# Reshaping a nanobody against the isomerase HisA1

Our target is HisA1 from Ruegeria sp., or 1-(5-phosphoribosyl)-5-[(5-phosphoribosylamino)methylideneamino] imidazole-4-carboxamide isomerase, an enzyme of histidine biosynthesis. The site is made mostly of loops and helices, where acidic side chains lie beside aromatic and aliphatic ones.

Here is the target: MMIYPTMELLDGRCVTLDKGNLDAPMIWHVDPVETAKGFAEAGAEWMHLTDFNALQGDSSNQDLVEELIRTAGLPIQLGGGIRSREQAEFWIEKGVGRVVIGTMAAYDPAAVAELAKYYPDQVVLAVDVWQGQVMTEGWRKSGAWTPEAFVKAFGNAPFAGILVTDIDSDMSDLDAQLGLISGLAEQAHSPVIASGVVRSKDDISRLKYLPNISGALVGRALFNKTITLEEAMETAQPNPEPVAEFL

And here is the starting nanobody: EVQLVESGGGLVQPGGSLTLSCAASGFTVSSAFLAWYRQAPGKKRELVAGITNGGSTSWRDSVRGRFTISRDNAKNSVYLQMNSLRAEDTAVYYCVTFTQEGEKNFDYWGQGTLVTVSS

The predicted pose of the binder on its target:
Amino acid sequence: MMIYPTMELLDGRCVTLDKGNLDAPMIWHVDPVETAKGFAEAGAEWMHLTDFNALQGDSSNQDLVEELIRTAGLPIQLGGGIRSREQAEFWIEKGVGRVVIGTMAAYDPAAVAELAKYYPDQVVLAVDVWQGQVMTEGWRKSGAWTPEAFVKAFGNAPFAGILVTDIDSDMSDLDAQLGLISGLAEQAHSPVIASGVVRSKDDISRLKYLPNISGALVGRALFNKTITLEEAMETAQPNPEPVAEFL
Amino acid sequence: EVQLVESGGGLVQPGGSLTLSCAASGFTVSSAFLAWYRQAPGKKRELVAGITNGGSTSWRDSVRGRFTISRDNAKNSVYLQMNSLRAEDTAVYYCVTFTQEGEKNFDYWGQGTLVTVSS
């Protein structure tokens, strides 16, 4: 299972949001560029980057995101405010490894499916879930989709991944969160990446035993130092023997 | 004690220029994120520009290309060069830094300096 060290930007700072609340972010006092270089030095194969200003139509992070793409030393999957083919192509031309698309996919699934065909291995579908509904517009608006119906709407479209984010990451319901992600992974025709469910090494161990989960984002737990990136990647490695033989 | 002191505000005509300065004490600017925020009457505070210890910058789109943020680590100071000023740039400008203890954030704001762009 692949670990995606995850960086979220608001006003040029690394942040974590509690349930998407932009008015009271947790701010991490680290340099974004040095932090991303640290992900590459630790041996991560990818990083995930979310631009919360761009989600709001605010390009304040654009120069910083371009610098991260040029200098981080690993491929980036970028989400936030990518609402058209032209915006997706802009970032691809800047050298981003993948674009992460949610709101556009909810409003025009056919257009995003075509984008995934045109840019193989470069489009990630974002499925942001709150209380059984797909959220759009930076987690501010409940859409018309259940998560299952949303994924089904894309059929066999060749996404590089399907990123399932549980916006309500309350620890009291982790089993329901894992059940949702596992259920989507069973019906998906693209690799599923779990987001919002890793708080410790134990959560990585649990995800590793779920079928059809290709990767996990790890953000808050890296920045609050609950786990190191090296520990996360080591824990995520396949067992020497098939997992099913030992369950 | 963390302190930030802004200076250089004033009255300027549209199309004019102004340089804001922020002297920092109680921490080193090379180890922290520093930013300029502004607040116009009746509006929320908004980011204008930010700079990291590595020199990476963030910009409000409406000021990009007109404003330049810079840092002098030896003087422990940050600057905002404001060119091609417009009426909508009229605001109180604040120098800001943030610190963290565990998962608890603390913000430190200067008292602000008024910039008025008026014909």

Every structure and binding effect I will describe was computed, and none was measured. Numbering runs sequentially along each chain, with no antibody scheme.

In the starting model, the binder's CDR1 and framework met target residues Asp11 to Arg13, CDR2 reached Asp31, Ser60 and Glu67, and CDR3 lay along Pro25 to His29 and reached Arg220 and Asn224. We will compare each design with its parent, the best design up to that point.

## F33T

Let us begin in CDR1, where F33T was predicted to be neutral. Phe33 had rested against target Gly12 and Arg13. With threonine, the nanobody took a different pose, in which Thr33 hydrogen-bonded to the backbone of target Tyr118 and touched Pro120. A similar ranking therefore concealed a different interface, and the parent stayed.

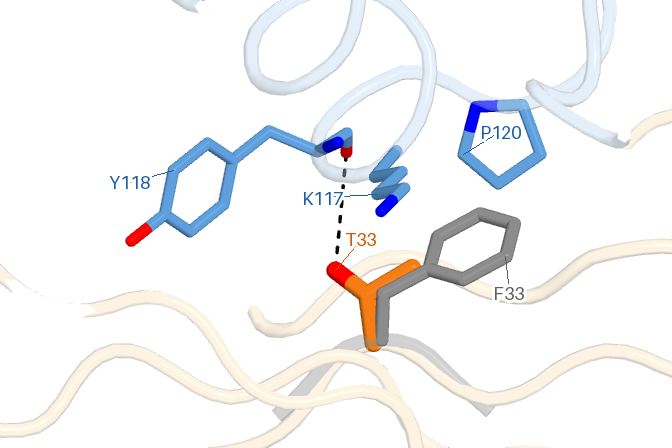
F33T near target Lys117, Tyr118 and Pro120, with the parent overlaid on the new pose, the old side chain gray, the new one orange and target residues blue. Each close-up shows one of several predicted models, with close polar atoms joined by dashes; the text follows the consensus of the predictions, so the two can differ.

## F33Y

At the same position, F33Y was predicted to be strongly beneficial. The ring still lay against target Arg13, and although the Gly12 contact went, Tyr33 gained a hydrogen bond to the Asp11 backbone. The added hydroxyl probably anchored a ring that already fitted. This design became the parent.

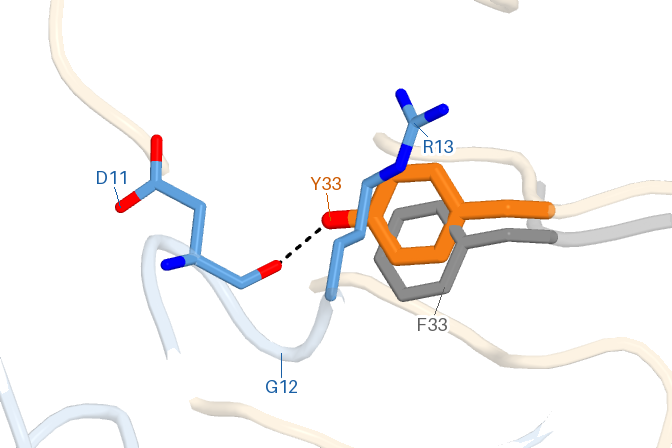
F33Y beside target Asp11, Gly12 and Arg13.

## S56A

In CDR2, the prediction for S56A was strongly deleterious. Ser56 had hydrogen-bonded to target Glu67, and with alanine the nanobody could not be placed reliably. Since the substitution removed only a hydroxyl, I infer that this bond to the carboxylate mattered. Serine was kept.

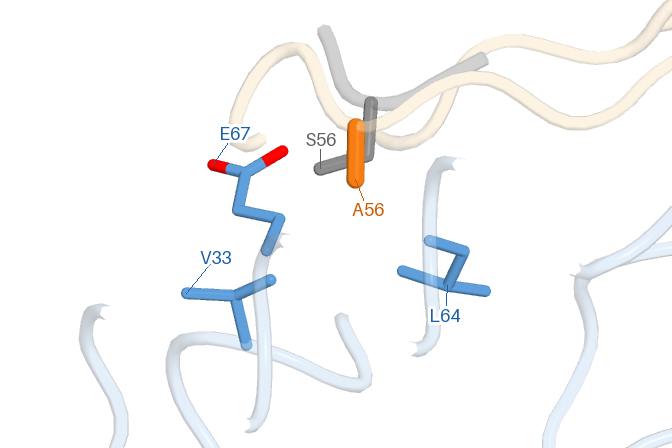
S56A with target Val33, Leu64 and Glu67.

## T57Y

Next door, T57Y was predicted to be neutral and was not carried forward. Both side chains only grazed target Asp63 and Leu64. Elsewhere, the binder gained packing against target Asp31 and Met26 but lost hydrogen bonds to Ser60 and His29, changes that may have cancelled out.

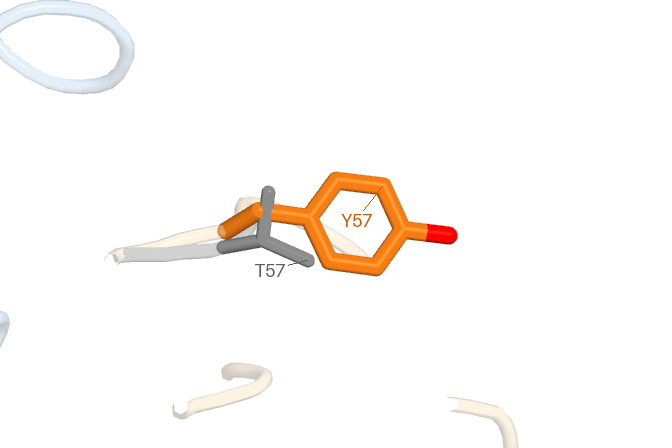
The binder's T57Y substitution in close-up.

## Y33H

Back in CDR1, Y33H was predicted to be strongly deleterious. Tyr33 had engaged target Asp11 and Arg13, whereas histidine gave no dependable pose. Perhaps its smaller, more polar ring could neither reach the backbone nor pack as well, though threonine had been tolerated in another pose. Tyrosine remained.

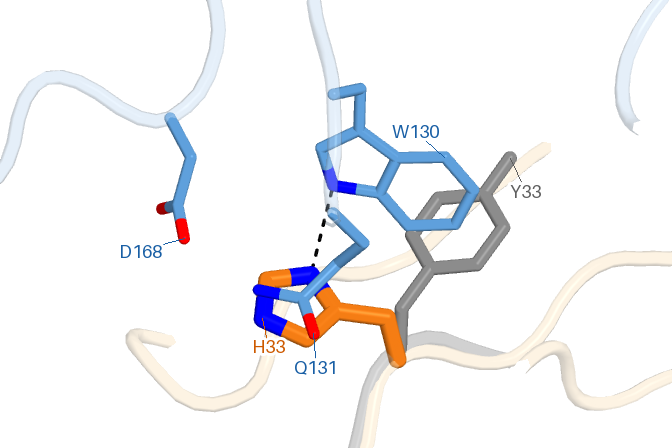
Y33H near target Trp130, Gln131 and Asp168, with the parent overlaid on the new pose.

## A32D

One residue earlier, A32D came out as strongly deleterious in the prediction and was dropped. Ala32 had made no consistent target contact, yet aspartate left the pose uncertain. No lost contact explains this, although an added negative charge may have suited this acidic site poorly.

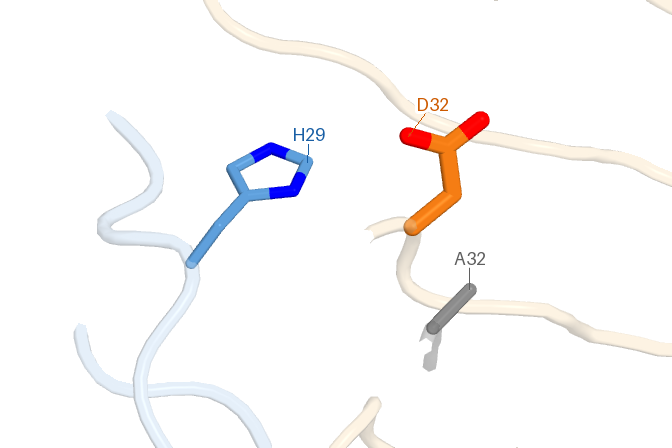
A32D with target His29.

## A32H

A32H was predicted to be strongly beneficial. Where alanine had lacked a steady partner, His32 packed against target His29. The binder's backbone hydrogen bond to His29 shifted from Phe98 to Ser31, and Phe98 gained contact with target Trp28. A ring here plausibly filled unused space without aspartate's charge. This design, carrying A32H + F33Y, became the parent.

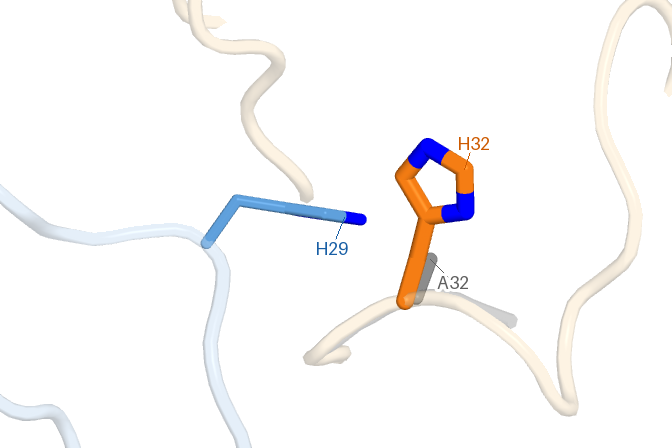
A32H with target His29.

## S56Y + Q100Y + E103S

Spanning CDR2 and CDR3, S56Y + Q100Y + E103S was predicted to be strongly deleterious. In the parent, Ser56 bonded to target Glu67, Gln100 to the His29 backbone, and Glu103 to Arg220 and Asn224. The variant had no trustworthy pose and was set aside. Losing Ser56 is a reasonable suspect, given S56A, but we cannot separate the three effects.

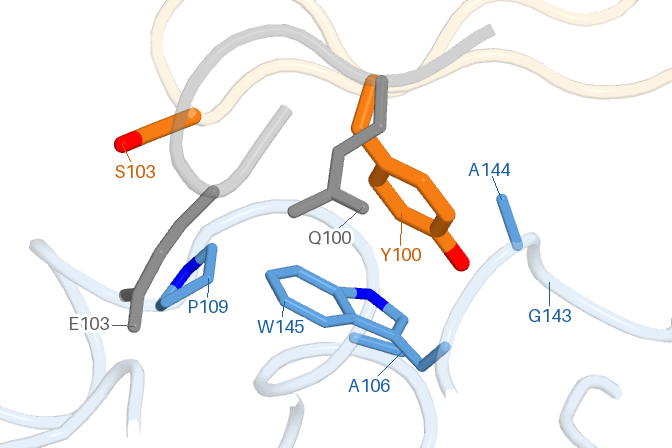
Q100Y + E103S near target Ala106, Pro109 and Trp145, with the parent overlaid on the new pose.

## S58H + W59I + E103T + N105W

In the same two loops, S58H + W59I + E103T + N105W had a strongly deleterious predicted effect. Ser58 had only skimmed the target, but Trp59 had made backbone hydrogen bonds with target Ser60, Glu103 had paired with Arg220, and Asn105 had lain against Met26 and Ile27. No convincing pose emerged, and no single substitution can take the blame. The parent stood.

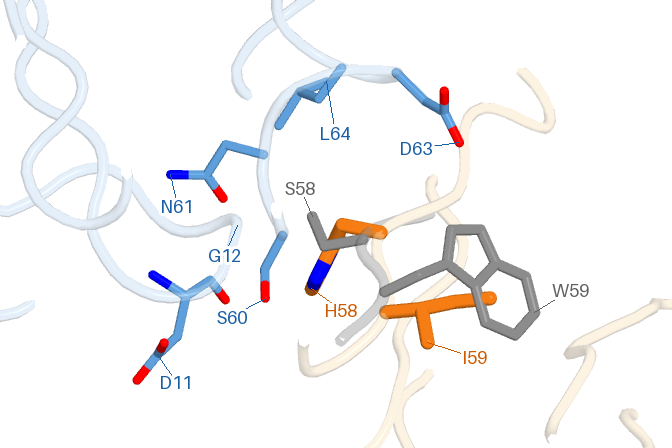
S58H + W59I with target Asp11, Gly12, Ser60 and Leu64.

## S56H + W59H + E103H + K104M

The combination S56H + W59H + E103H + K104M was predicted to be strongly deleterious. It replaced the CDR2 and CDR3 partners of target Glu67, Ser60 and Arg220, along with Lys104, which had scarcely reached target Met26. The resulting placement was unreliable, possibly because several polar contacts were disturbed together. None of these substitutions was retained.

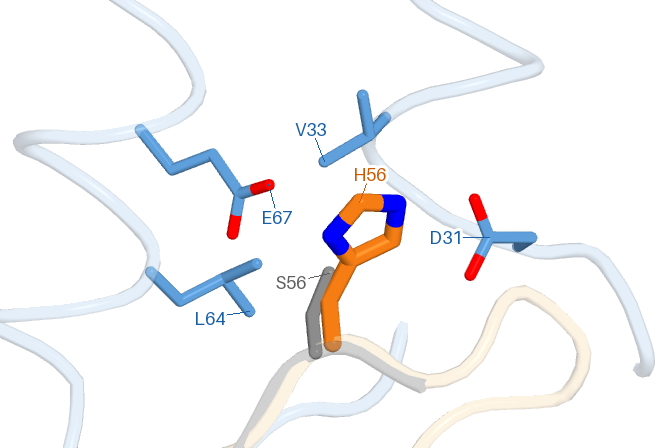
S56H with target Asp31, Val33, Leu64 and Glu67.

## N53Q + S58V + W59Y + F98Y

Taken together, N53Q + S58V + W59Y + F98Y was predicted to be beneficial and gave us a new parent. In CDR2, two marginal positions became engaged: Gln53 bonded to the backbone of target Val30 and packed against Asp31, while Val58 nestled against Gly12 and Leu64. Tyr59, however, lost the backbone bonds to target Ser60.

In CDR3, Tyr98 kept its packing against target Arg13 and Ile27, gave up Trp28 and His29, and added a hydrogen bond to Arg13. Binder Tyr33 also picked up target Gly12. The gains apparently outweighed the losses, but the credit belongs to the whole set.

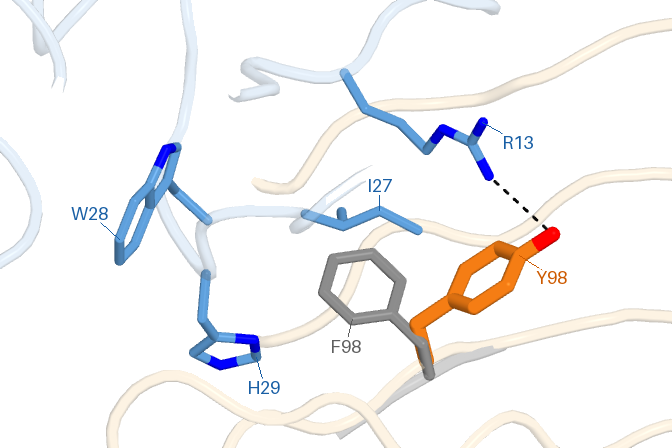
F98Y with target Arg13, Ile27, Trp28 and His29.

## Q100L

For Q100L in CDR3, the prediction was neutral, leaving the parent in place. Leucine kept glutamine's contacts with target Trp28 and His29 but lost Met26 and the bond to the His29 backbone. Target Met26 also exchanged binder Asn105 for Glu103 as a neighbour. That hydrogen bond thus seemed dispensable while the packing on the rings survived.

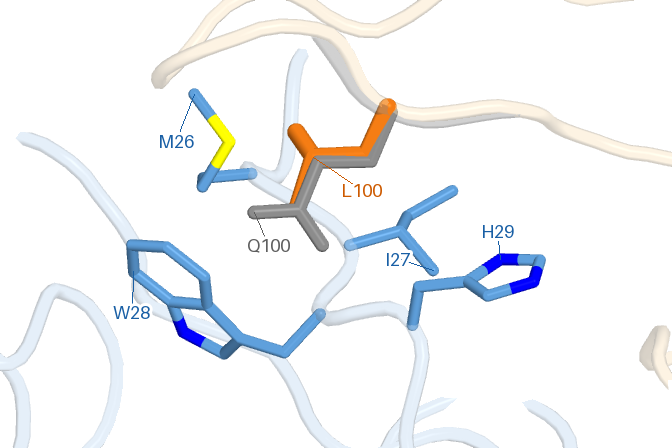
Q100L with target Met26, Ile27, Trp28 and His29.

## V58Y

In CDR2, V58Y was predicted to be deleterious, so valine stayed. Tyr58 kept target Gly12, packed against Asp11 and bonded to its backbone, but left Leu64. Other binder residues gained contacts with target Asp63 and Leu64, while Tyr33 lost Gly12 and Glu103 lost its packing against Asn224. The bulky ring may have unsettled the fit more than its hydrogen bond could repay.

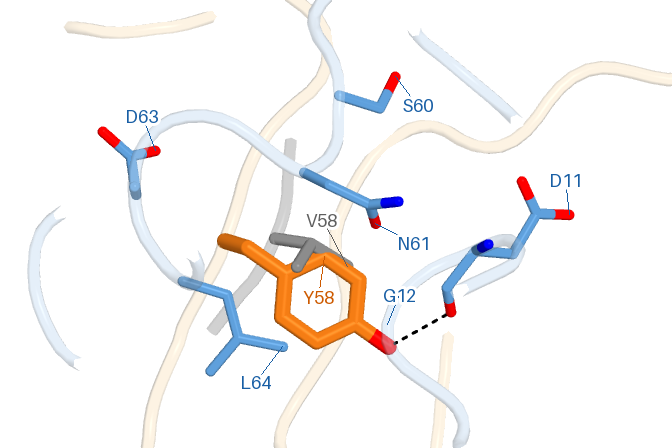
V58Y with target Asp11, Gly12, Asp63 and Leu64.

## N105W

On its own, the CDR3 substitution N105W was predicted to be neutral and was not adopted. Tryptophan still covered target Met26 and Ile27, bonding to the backbone of Pro25 instead of Ile27. CDR2 gained contacts with target Ser60, but Gln53 lost its bond to Val30, and Glu103 lost Trp28 and its salt bridge to Arg220. This looked like an even trade.

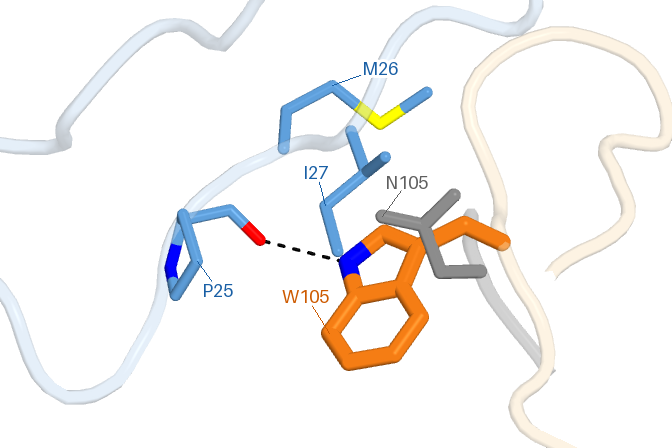
N105W with target Pro25, Met26 and Ile27.

## A32H + F33Y + N53Q + S58V + W59Y + F98Y

The best design carried these six substitutions, which together were predicted to be strongly beneficial relative to the start. Its interface was modelled with confidence.

Here is its sequence: EVQLVESGGGLVQPGGSLTLSCAASGFTVSSHYLAWYRQAPGKKRELVAGITQGGSTVYRDSVRGRFTISRDNAKNSVYLQMNSLRAEDTAVYYCVTYTQEGEKNFDYWGQGTLVTVSS

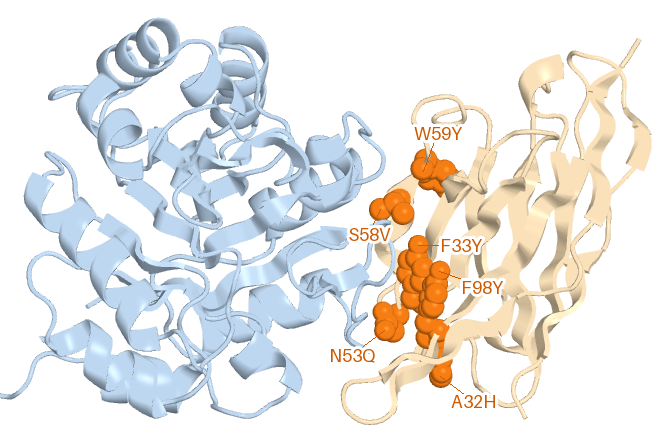
The whole complex, with the target pale blue, the binder pale orange and side chains that differ from the start as orange spheres.

So what does this target want from a binder? The predictions most clearly favored histidine at binder position 32 against target His29, tyrosine at 33 to span Arg13 and the Asp11 backbone, and serine's small hydroxyl-bearing side chain at 56 for Glu67. As a group, they also favored glutamine at 53, compact valine at 58, and tyrosines at 59 and 98.

Binder positions 100 and 105 covered the target's Met26 to His29 loop and accepted hydrophobic replacements without predicted gain. Glu103 reached target Arg220 and Asn224, though it was never changed alone. The predictions argued against aspartate at 32, histidine at 33, removing the hydroxyl at 56, a bulky ring at 58, and replacing several polar contacts across CDR2 and CDR3 at once.